The target is a single-stranded DNA-binding protein from Pseudonocardiaceae. Its site combines strand residues, neighbouring loops and one side of an acidic helix.

Target sequence: MSLPSMSGTGNLVEDPTVRFTAAGKAVCEFRIAFNSRKFNKSSQEWEDGASCYLKATAWDQLAENISESLRKGATVNVVGRLKTDEWDDKNGGGKRSATVLELDSCGPDLGRATAAVNKVSRSTSGGGFGTPRPTGPVVGADDDPWGTPPAGKAGQDDEPPF

Starting design, an 84-residue helical minibinder: SREEALYARARAFIEAVASGGLSSREIREPLRRYARENFPGLSAGEIGNYFYEALQALRDELSDEDFRAVSRQIRTVIRELARQ

Computed backbone of the complex, before any changes:
Amino acid sequence: MSLPSMSGTGNLVEDPTVRFTAAGKAVCEFRIAFNSRKFNKSSQEWEDGASCYLKATAWDQLAENISESLRKGATVNVVGRLKTDEWDDKNGGGKRSATVLELDSCGPDLGRATAAVNKVSRSTSGGGFGTPRPTGPVVGADDDPWGTPPAGKAGQDDEPPF
Amino acid sequence: SREEALYARARAFIEAVASGGLSSREIREPLRRYARENFPGLSAGEIGNYFYEALQALRDELSDEDFRAVSRQIRTVIRELARQ
Repeated sequence: MSLPSMSGTGNLVEDPTVRFTAAGKAVCEFRIAFNSRKFNKSSQEWEDGASCYLKATAWDQLAENISESLRKGATVNVVGRLKTDEWDDKNGGGKRSATVLELDSCGPDLGRATAAVNKVSRSTSGGGFGTPRPTGPVVGADDDPWGTPPAGKAGQDDEPPF
Repeated sequence: SREEALYARARAFIEAVASGGLSSREIREPLRRYARENFPGLSAGEIGNYFYEALQALRDELSDEDFRAVSRQIRTVIRELARQ
């Protein structure tokens, strides 16, 4: 059994904030708004529907990447798991709880924006795996702007489509 | 307050970077020394929080490139301090 998964497209309603645990792990937090549209038959126009607001959290490298890449107002595609956080009410009113989206992935939605993508090269023991290092352009002499060599690309063996 | 004084120390460091008094790309060792000297008794996470609050408050005074460079170095130093 695992926590329920969700995915969606939403908007950051605040800048992501970063904090560190006592052990020095980075955590990034922000709120996301998910909004629906509905068609009004009388006006023949689409209008605002329901809203869903969730607090999102991300950890470690994802937290760092989000804080460097996204700001209030960005549209993002997210995948994650839902969990309930509990804490005691400061006023002594008993326990409080909220459902939080713990992010597995997060990226800018490019429907109305562009992005520059920079690969993160600094990683621990696992980060170097599968990073292709294609050799130089061995077969760029075809005069084809696509550069497809007759013998195939140097990265074809270790860059499956994904 | 004590929190205000600690924040002011972190902000002074980030302001020195923003004004060009410190290189945004070579702050790792100065930052480590400053953190040890000016934040005694705090956990690595607490120190990181003061520096990140200051960094975010000065976000508009740094280029995106400088912001990323400073952010990465803060994270590196905090990770190093947490191992001790």

Binder helices 3 and 4 face the target's strand residues V18, R19, F20 and R71 and its helix residues E64, S67 and E68. Every structure and effect on binding here comes from a predictive model, not from measurement. Each variant is built on, and compared with, the best design so far.

In helix 3, binder G45 only grazes target F20, T21 and A22. What does G45→A do?

Prediction: The variant is level with the starting design and is not kept. Alanine rests against target F20, as binder N49 now does too, but the added contact brings no clear benefit.

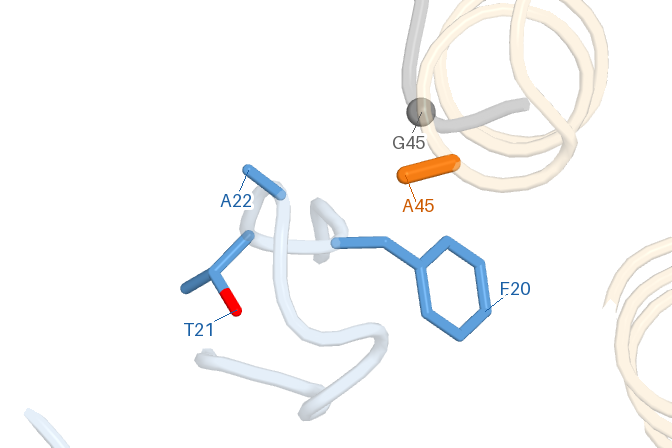
G45→A beside target F20, T21 and A22, with the old side chain gray, the new one orange and target residues blue. Dashes in these pictures mark polar contacts in a single prediction; the text counts only contacts that most of the models share.

Binder S71, in helix 4, lightly brushes target E68. How does S71→L fare?

Prediction: It underperforms in silico, so serine stays. No reliable pose emerges, although a branched hydrophobic side chain may fit poorly beside this polar stretch of the target helix.

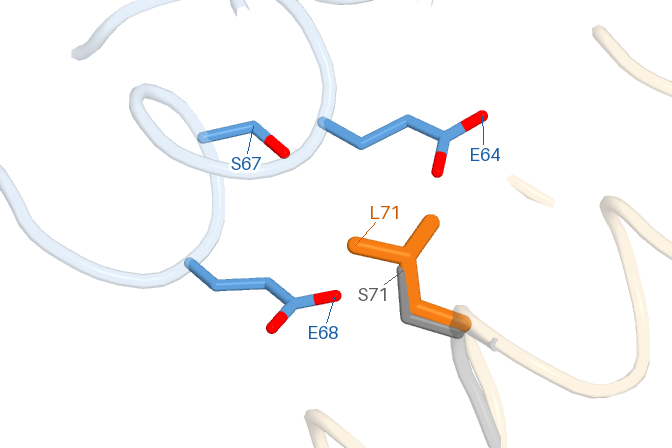
S71→L laid onto the earlier design's pose, near target E64, S67 and E68.

Binder T76, also in helix 4, has no lasting contact with the target. What follows from T76→Q?

Prediction: The effect is about neutral, and threonine is retained. The variant's placement is uncertain, so this is only weak evidence that the position is tolerant.

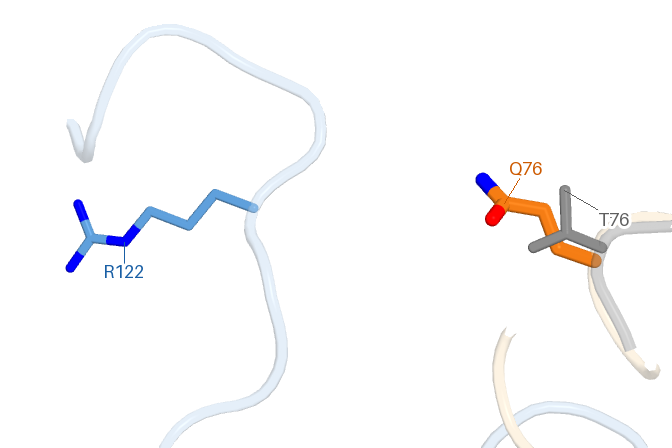
T76→Q with target R122.

Binder R75 in helix 4 lies against target F20 and E64 and forms salt bridges with E64 and E68. What happens with R75→F?

Prediction: The predicted effect is large and positive, and F75 is carried forward. The ring contacts target V18, F20, A26 and E64, while binder N49 gains contact with F20. Covering this mostly hydrophobic patch is probably worth more than the two salt bridges, which at a protein surface must compete with water.

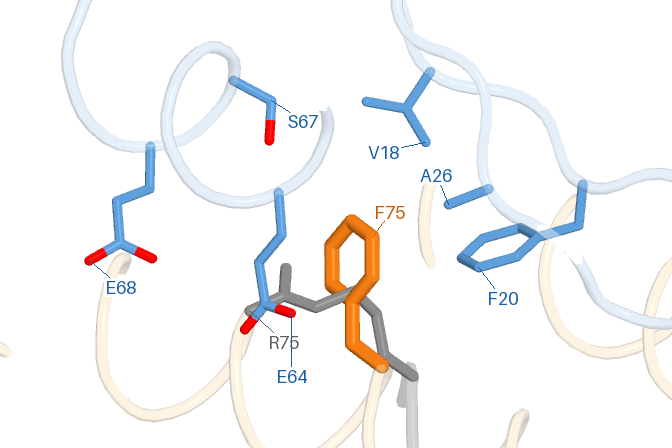
R75→F among target V18, F20, A26 and E64.

Binder F75 now covers that patch, and R79, one turn along, pairs with target E64. What is the effect of F75→L + R79→F?

Prediction: This variant underperforms by a wide margin in silico and is dropped. It has no dependable pose. Leucine may cover the patch less fully than a ring, and phenylalanine at 79 cannot form the salt bridge, but the two costs cannot be separated.

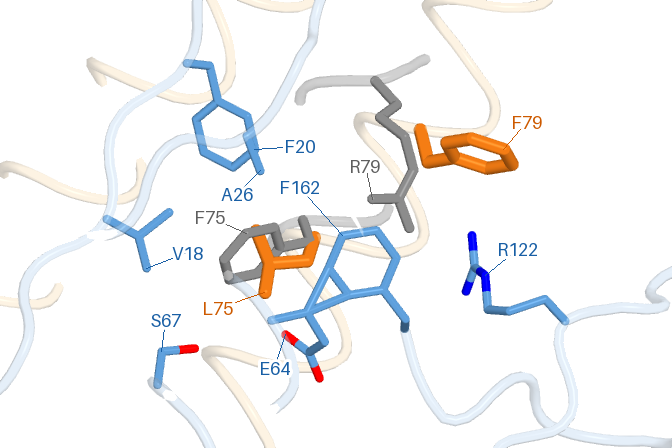
F75→L + R79→F with target residues including V18, F20, A26 and E64.

Binder I78 in helix 4 leans on target F20. How does I78→E compare?

Prediction: The predicted effect is strongly negative, and isoleucine stays. The binder cannot be placed with confidence. A likely cause is that a carboxylate, which needs water or a polar partner, replaces a hydrophobic contact with the aromatic ring.

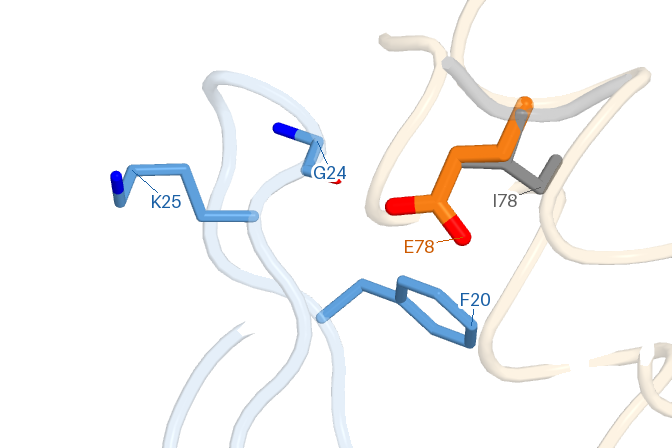
I78→E laid onto the earlier pose, near target F20, G24 and K25.

In helix 3, binder A44 skims target A22 and G24, while binder N49 contacts target R19 and F20 and hydrogen-bonds to the F20 backbone. What comes of A44→N + N49→Y?

Prediction: The pair heavily underperforms in silico and is discarded, with no trustworthy pose to inspect. Tyrosine probably cannot reproduce the short amide's bond to the strand, though the substitution at 44 may also contribute.

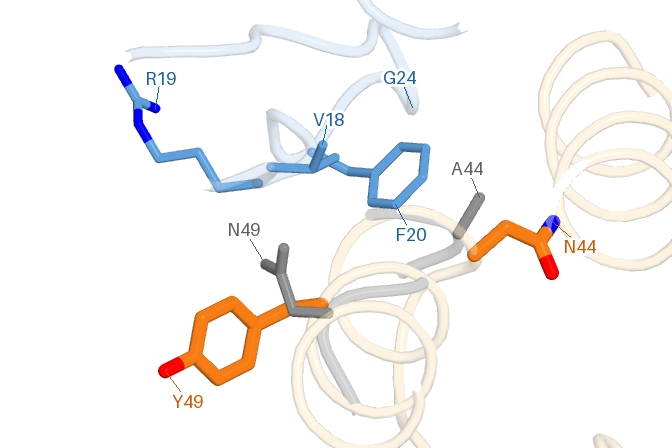
A44→N + N49→Y laid onto the earlier pose, beside target V18, R19, F20 and G24.

In the best design so far, binder S71 makes only glancing contact with target S67. What does S71→N do?

Prediction: It outperforms that design in silico, and N71 is adopted. Asparagine hydrogen-bonds to target S67, suggesting that it offers useful extra reach while staying small and polar. Nearby, binder F75 gains target A63, and binder Y52 exchanges contact with target F20 for T17.

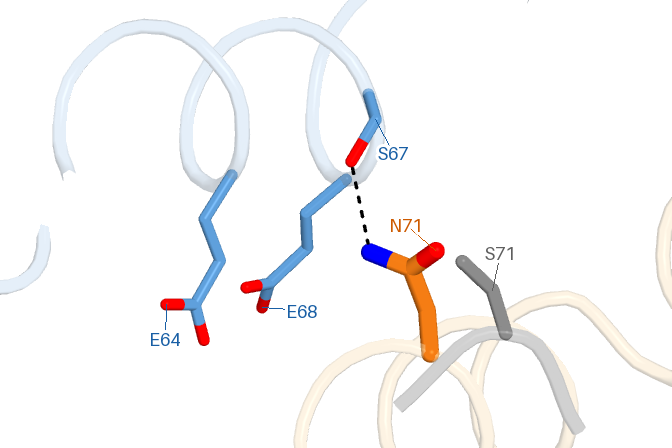
S71→N near target E64, S67 and E68.

Binder N49 holds the backbone of target F20, and binder R72 in helix 4 forms a salt bridge with target E68. How does N49→Y + R72→E fare?

Prediction: A large negative effect is predicted, and neither substitution is kept. No clear pose results. Glutamate at 72 would face a like charge, and tyrosine would probably lose the backbone bond. Both variants containing Y49 do badly, which casts suspicion on it without isolating it.

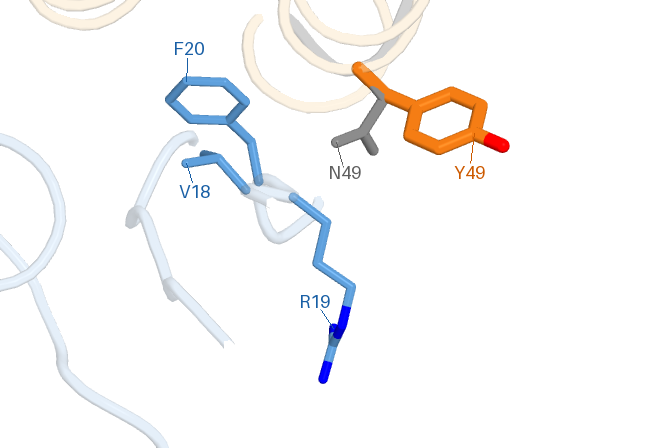
N49→Y laid onto the earlier pose, beside target V18, R19 and F20.

Binder G45 now shares a backbone hydrogen bond with target A22. Further along helix 3, binder R59 touches target R71 despite their like charges. What follows from G45→Y + R59→Q?

Prediction: The variant underperforms severely in silico and is set aside. Y45 contacts target F20 and G24, Q59 hydrogen-bonds to target D15, and binder R72 settles against target E68. However, the pose shifts: binder S43 loses its bond to the target A22 backbone, and binder Y52 and I74 lose target T17 and F20, respectively. Tyrosine may be too bulky for this close approach, but Q59 could share the blame.

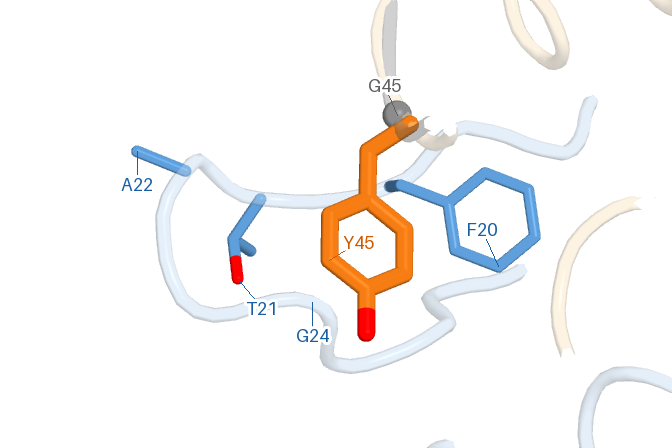
G45→Y near target F20, T21, A22 and G24, with the old binder laid onto the new pose.

Binder E4 sits in helix 1, without steady target contact. What does the charge reversal E4→R do?

Prediction: Essentially nothing changes, and E4 remains. Arginine finds no partner either, as expected for a position away from the interface.

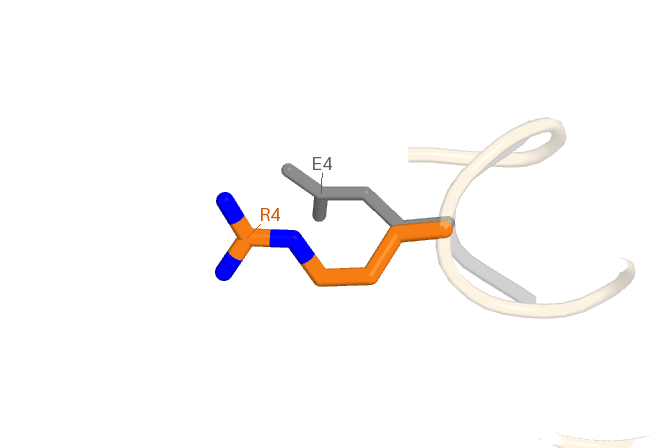
E4→R with the old binder laid onto the new pose and no target residue close enough to draw.

Binder R32 in helix 2 makes no persistent target contact, while Y52 in helix 3 touches target T17 and V18. What is the effect of R32→Y + Y52→F?

Prediction: The predicted effect is positive, and both substitutions are carried forward. F52 contacts target V18 and F20, whereas Y32 stays off the interface. The pose shifts, removing the contacts of binder S43, I74 and F75 with target A22, F20 and A26, respectively. A ring without a hydroxyl plausibly suits the hydrophobic patch, but neither substitution is tested alone.

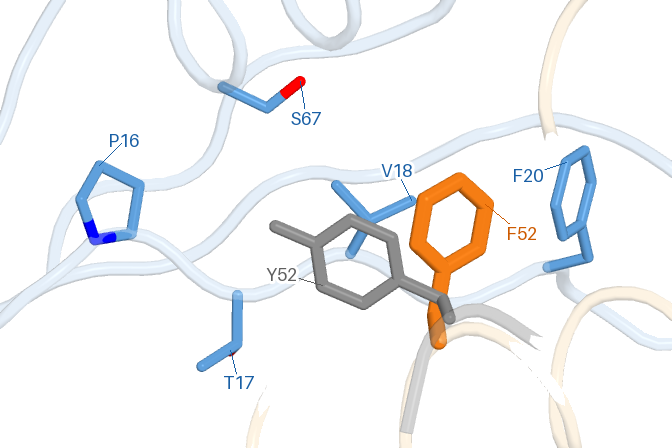
Y52→F among target P16, T17, V18, F20 and S67.

Binder D64 in helix 4 forms a salt bridge with target R71. How does D64→E compare?

Prediction: The two designs perform alike, so aspartate stays. The salt bridge survives a shift in pose, suggesting that either length of acidic side chain serves here.

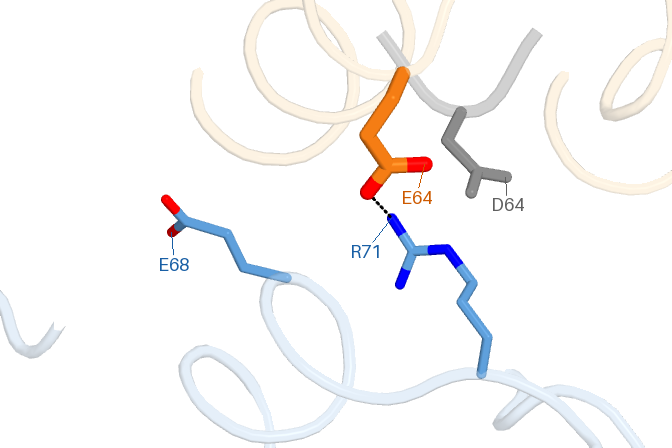
Binder D64→E beside target E68 and R71.

Binder N71 hydrogen-bonds to target S67. What happens with N71→H?

Prediction: Histidine greatly underperforms asparagine in silico and is rejected. It keeps the bond and presses against target E64, S67 and E68, while the pose shifts and binder F75 regains target A26. These added contacts do not explain the loss. Together with the leucine result, it suggests that larger side chains fit poorly here.

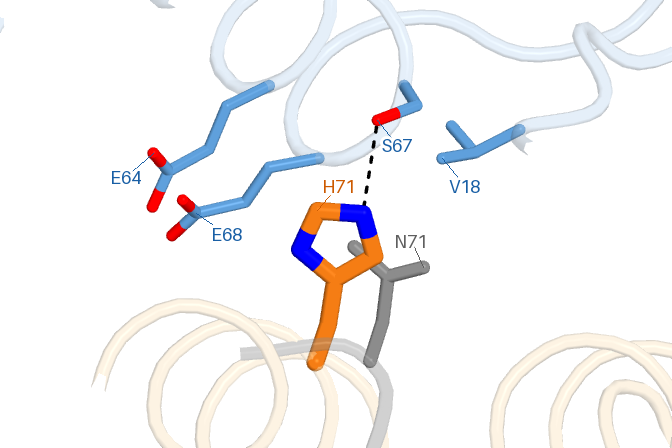
N71→H near target V18, E64, S67 and E68.

Binder G45 now just brushes target F20, and binder E80 in helix 4 has no regular target partner. What comes of G45→A + E80→Q?

Prediction: The predicted effect is neutral, and neither is retained. A45 grazes target F20, T21 and G24, Q80 remains unengaged, and binder N71 rests against target S67 in a shifted pose. Alanine again seems tolerated at 45 without being useful.

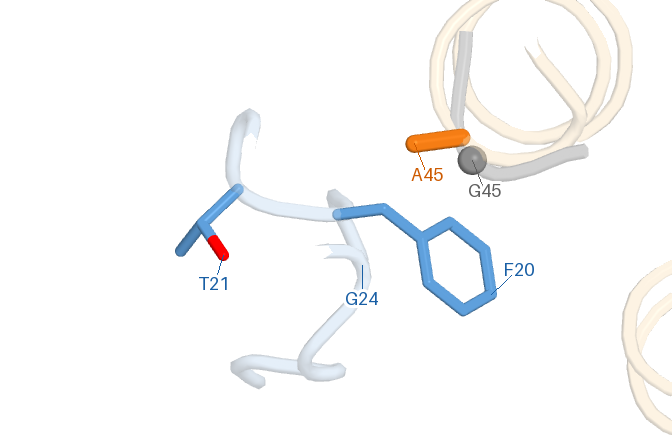
G45→A beside target F20, T21 and G24.

Binder F75 sits against target V18, F20 and E64. What does F75→D do?

Prediction: The predicted effect is sharply negative, so phenylalanine stays. No convincing pose is found. Aspartate would leave the hydrophobic patch uncovered and bring negative charge close to target E64, both plausible penalties.

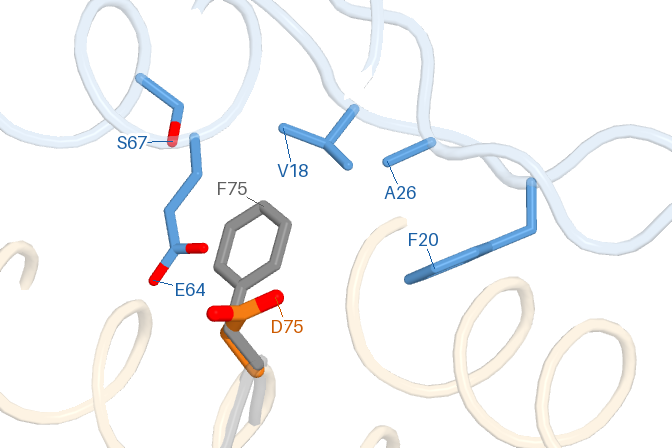
F75→D laid onto the earlier pose, among target V18, F20, A26, E64 and S67.

Binder R68 in helix 4 lies along target E68 and hydrogen-bonds to its backbone. How does R68→H fare?

Prediction: It underperforms by a large margin in silico, and arginine is retained. Histidine still touches target E68, as does binder R72 in the shifted pose, but the backbone bond is gone. The shorter side chain probably cannot reach the carbonyl.

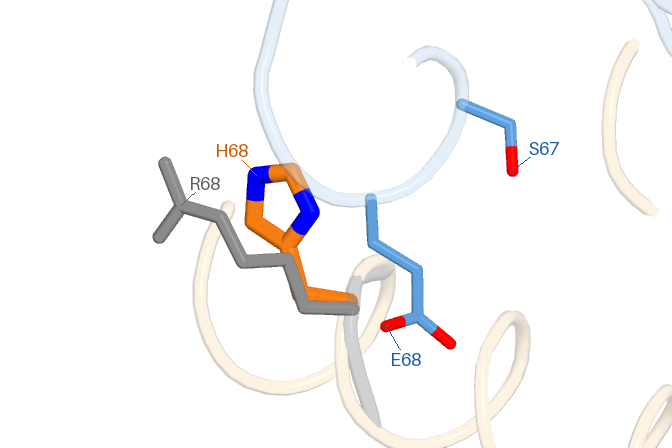
Binder R68→H beside target S67 and E68.

Binder Q56 in helix 3 contacts target T17, and binder F67 in helix 4 scarcely reaches target S67. What follows from Q56→H + F67→Y?

Prediction: The variant roughly matches the best design so far and is not adopted. H56 keeps the T17 contact, and Y67 meets target R71. As the pose shifts, binder N71 and R72 gain packing against the target helix, while target R71 loses its packing with binder R59 and comes near the like charge of binder R68. These gains and losses may cancel.

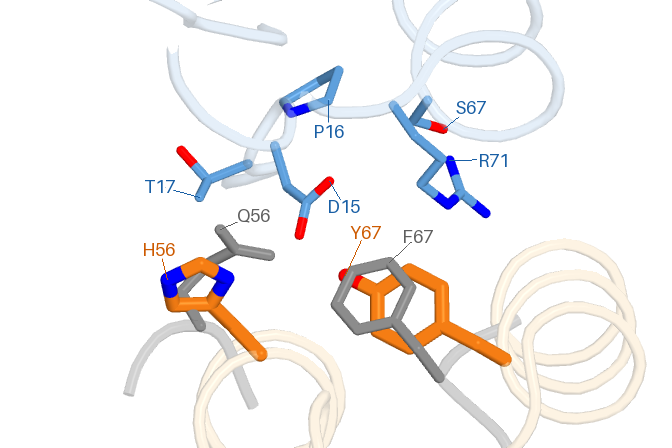
Q56→H + F67→Y with target D15, P16, T17, S67 and R71.

The best design overall carries R32→Y + Y52→F + S71→N + R75→F. It far outperforms the starting design in silico, and its interface is predicted with confidence.

Final sequence: SREEALYARARAFIEAVASGGLSSREIREPLYRYARENFPGLSAGEIGNYFFEALQALRDELSDEDFRAVNRQIFTVIRELARQ

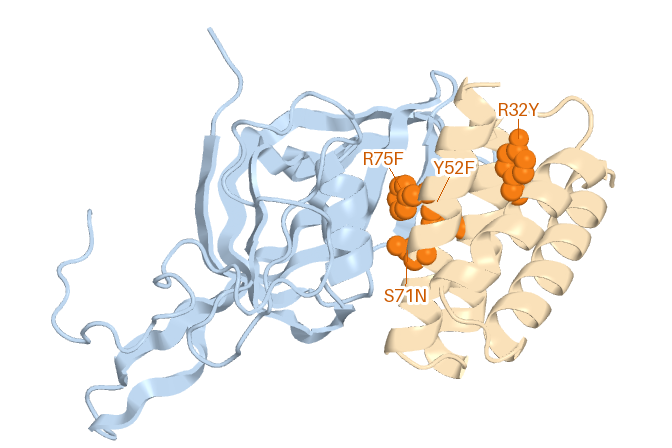
The final complex, with the target pale blue, the binder pale orange and side chains that differ from the start as orange spheres.

The predictions favor a binder that covers target V18 and F20 with hydrophobic side chains. Phenylalanine at binder position 75 gives the largest gain, with I78 and F52 sharing the patch, although the benefit of F52 is seen only together with Y32.

Around this core, they favor polar side chains of suitable reach: asparagine at binder 71 for target S67, arginine at binder 68 for the backbone of target E68, and probably asparagine at binder 49 for the backbone of target F20. Modelled salt bridges complete the rim, joining binder R59, D64, R72 and R79 to target D15, R71, E68 and E64, respectively. Their individual worth is not isolated, and either acid serves at binder 64.

The predictions argue against acidic residues at binder 75 and 78, leucine or histidine at 71, and histidine at 68. Tyrosine at 45 or 49 is also suspect, though only from paired substitutions. Extra contacts alone do not ensure better predicted binding: this site appears to reward side chains whose size and polarity match the surface they face.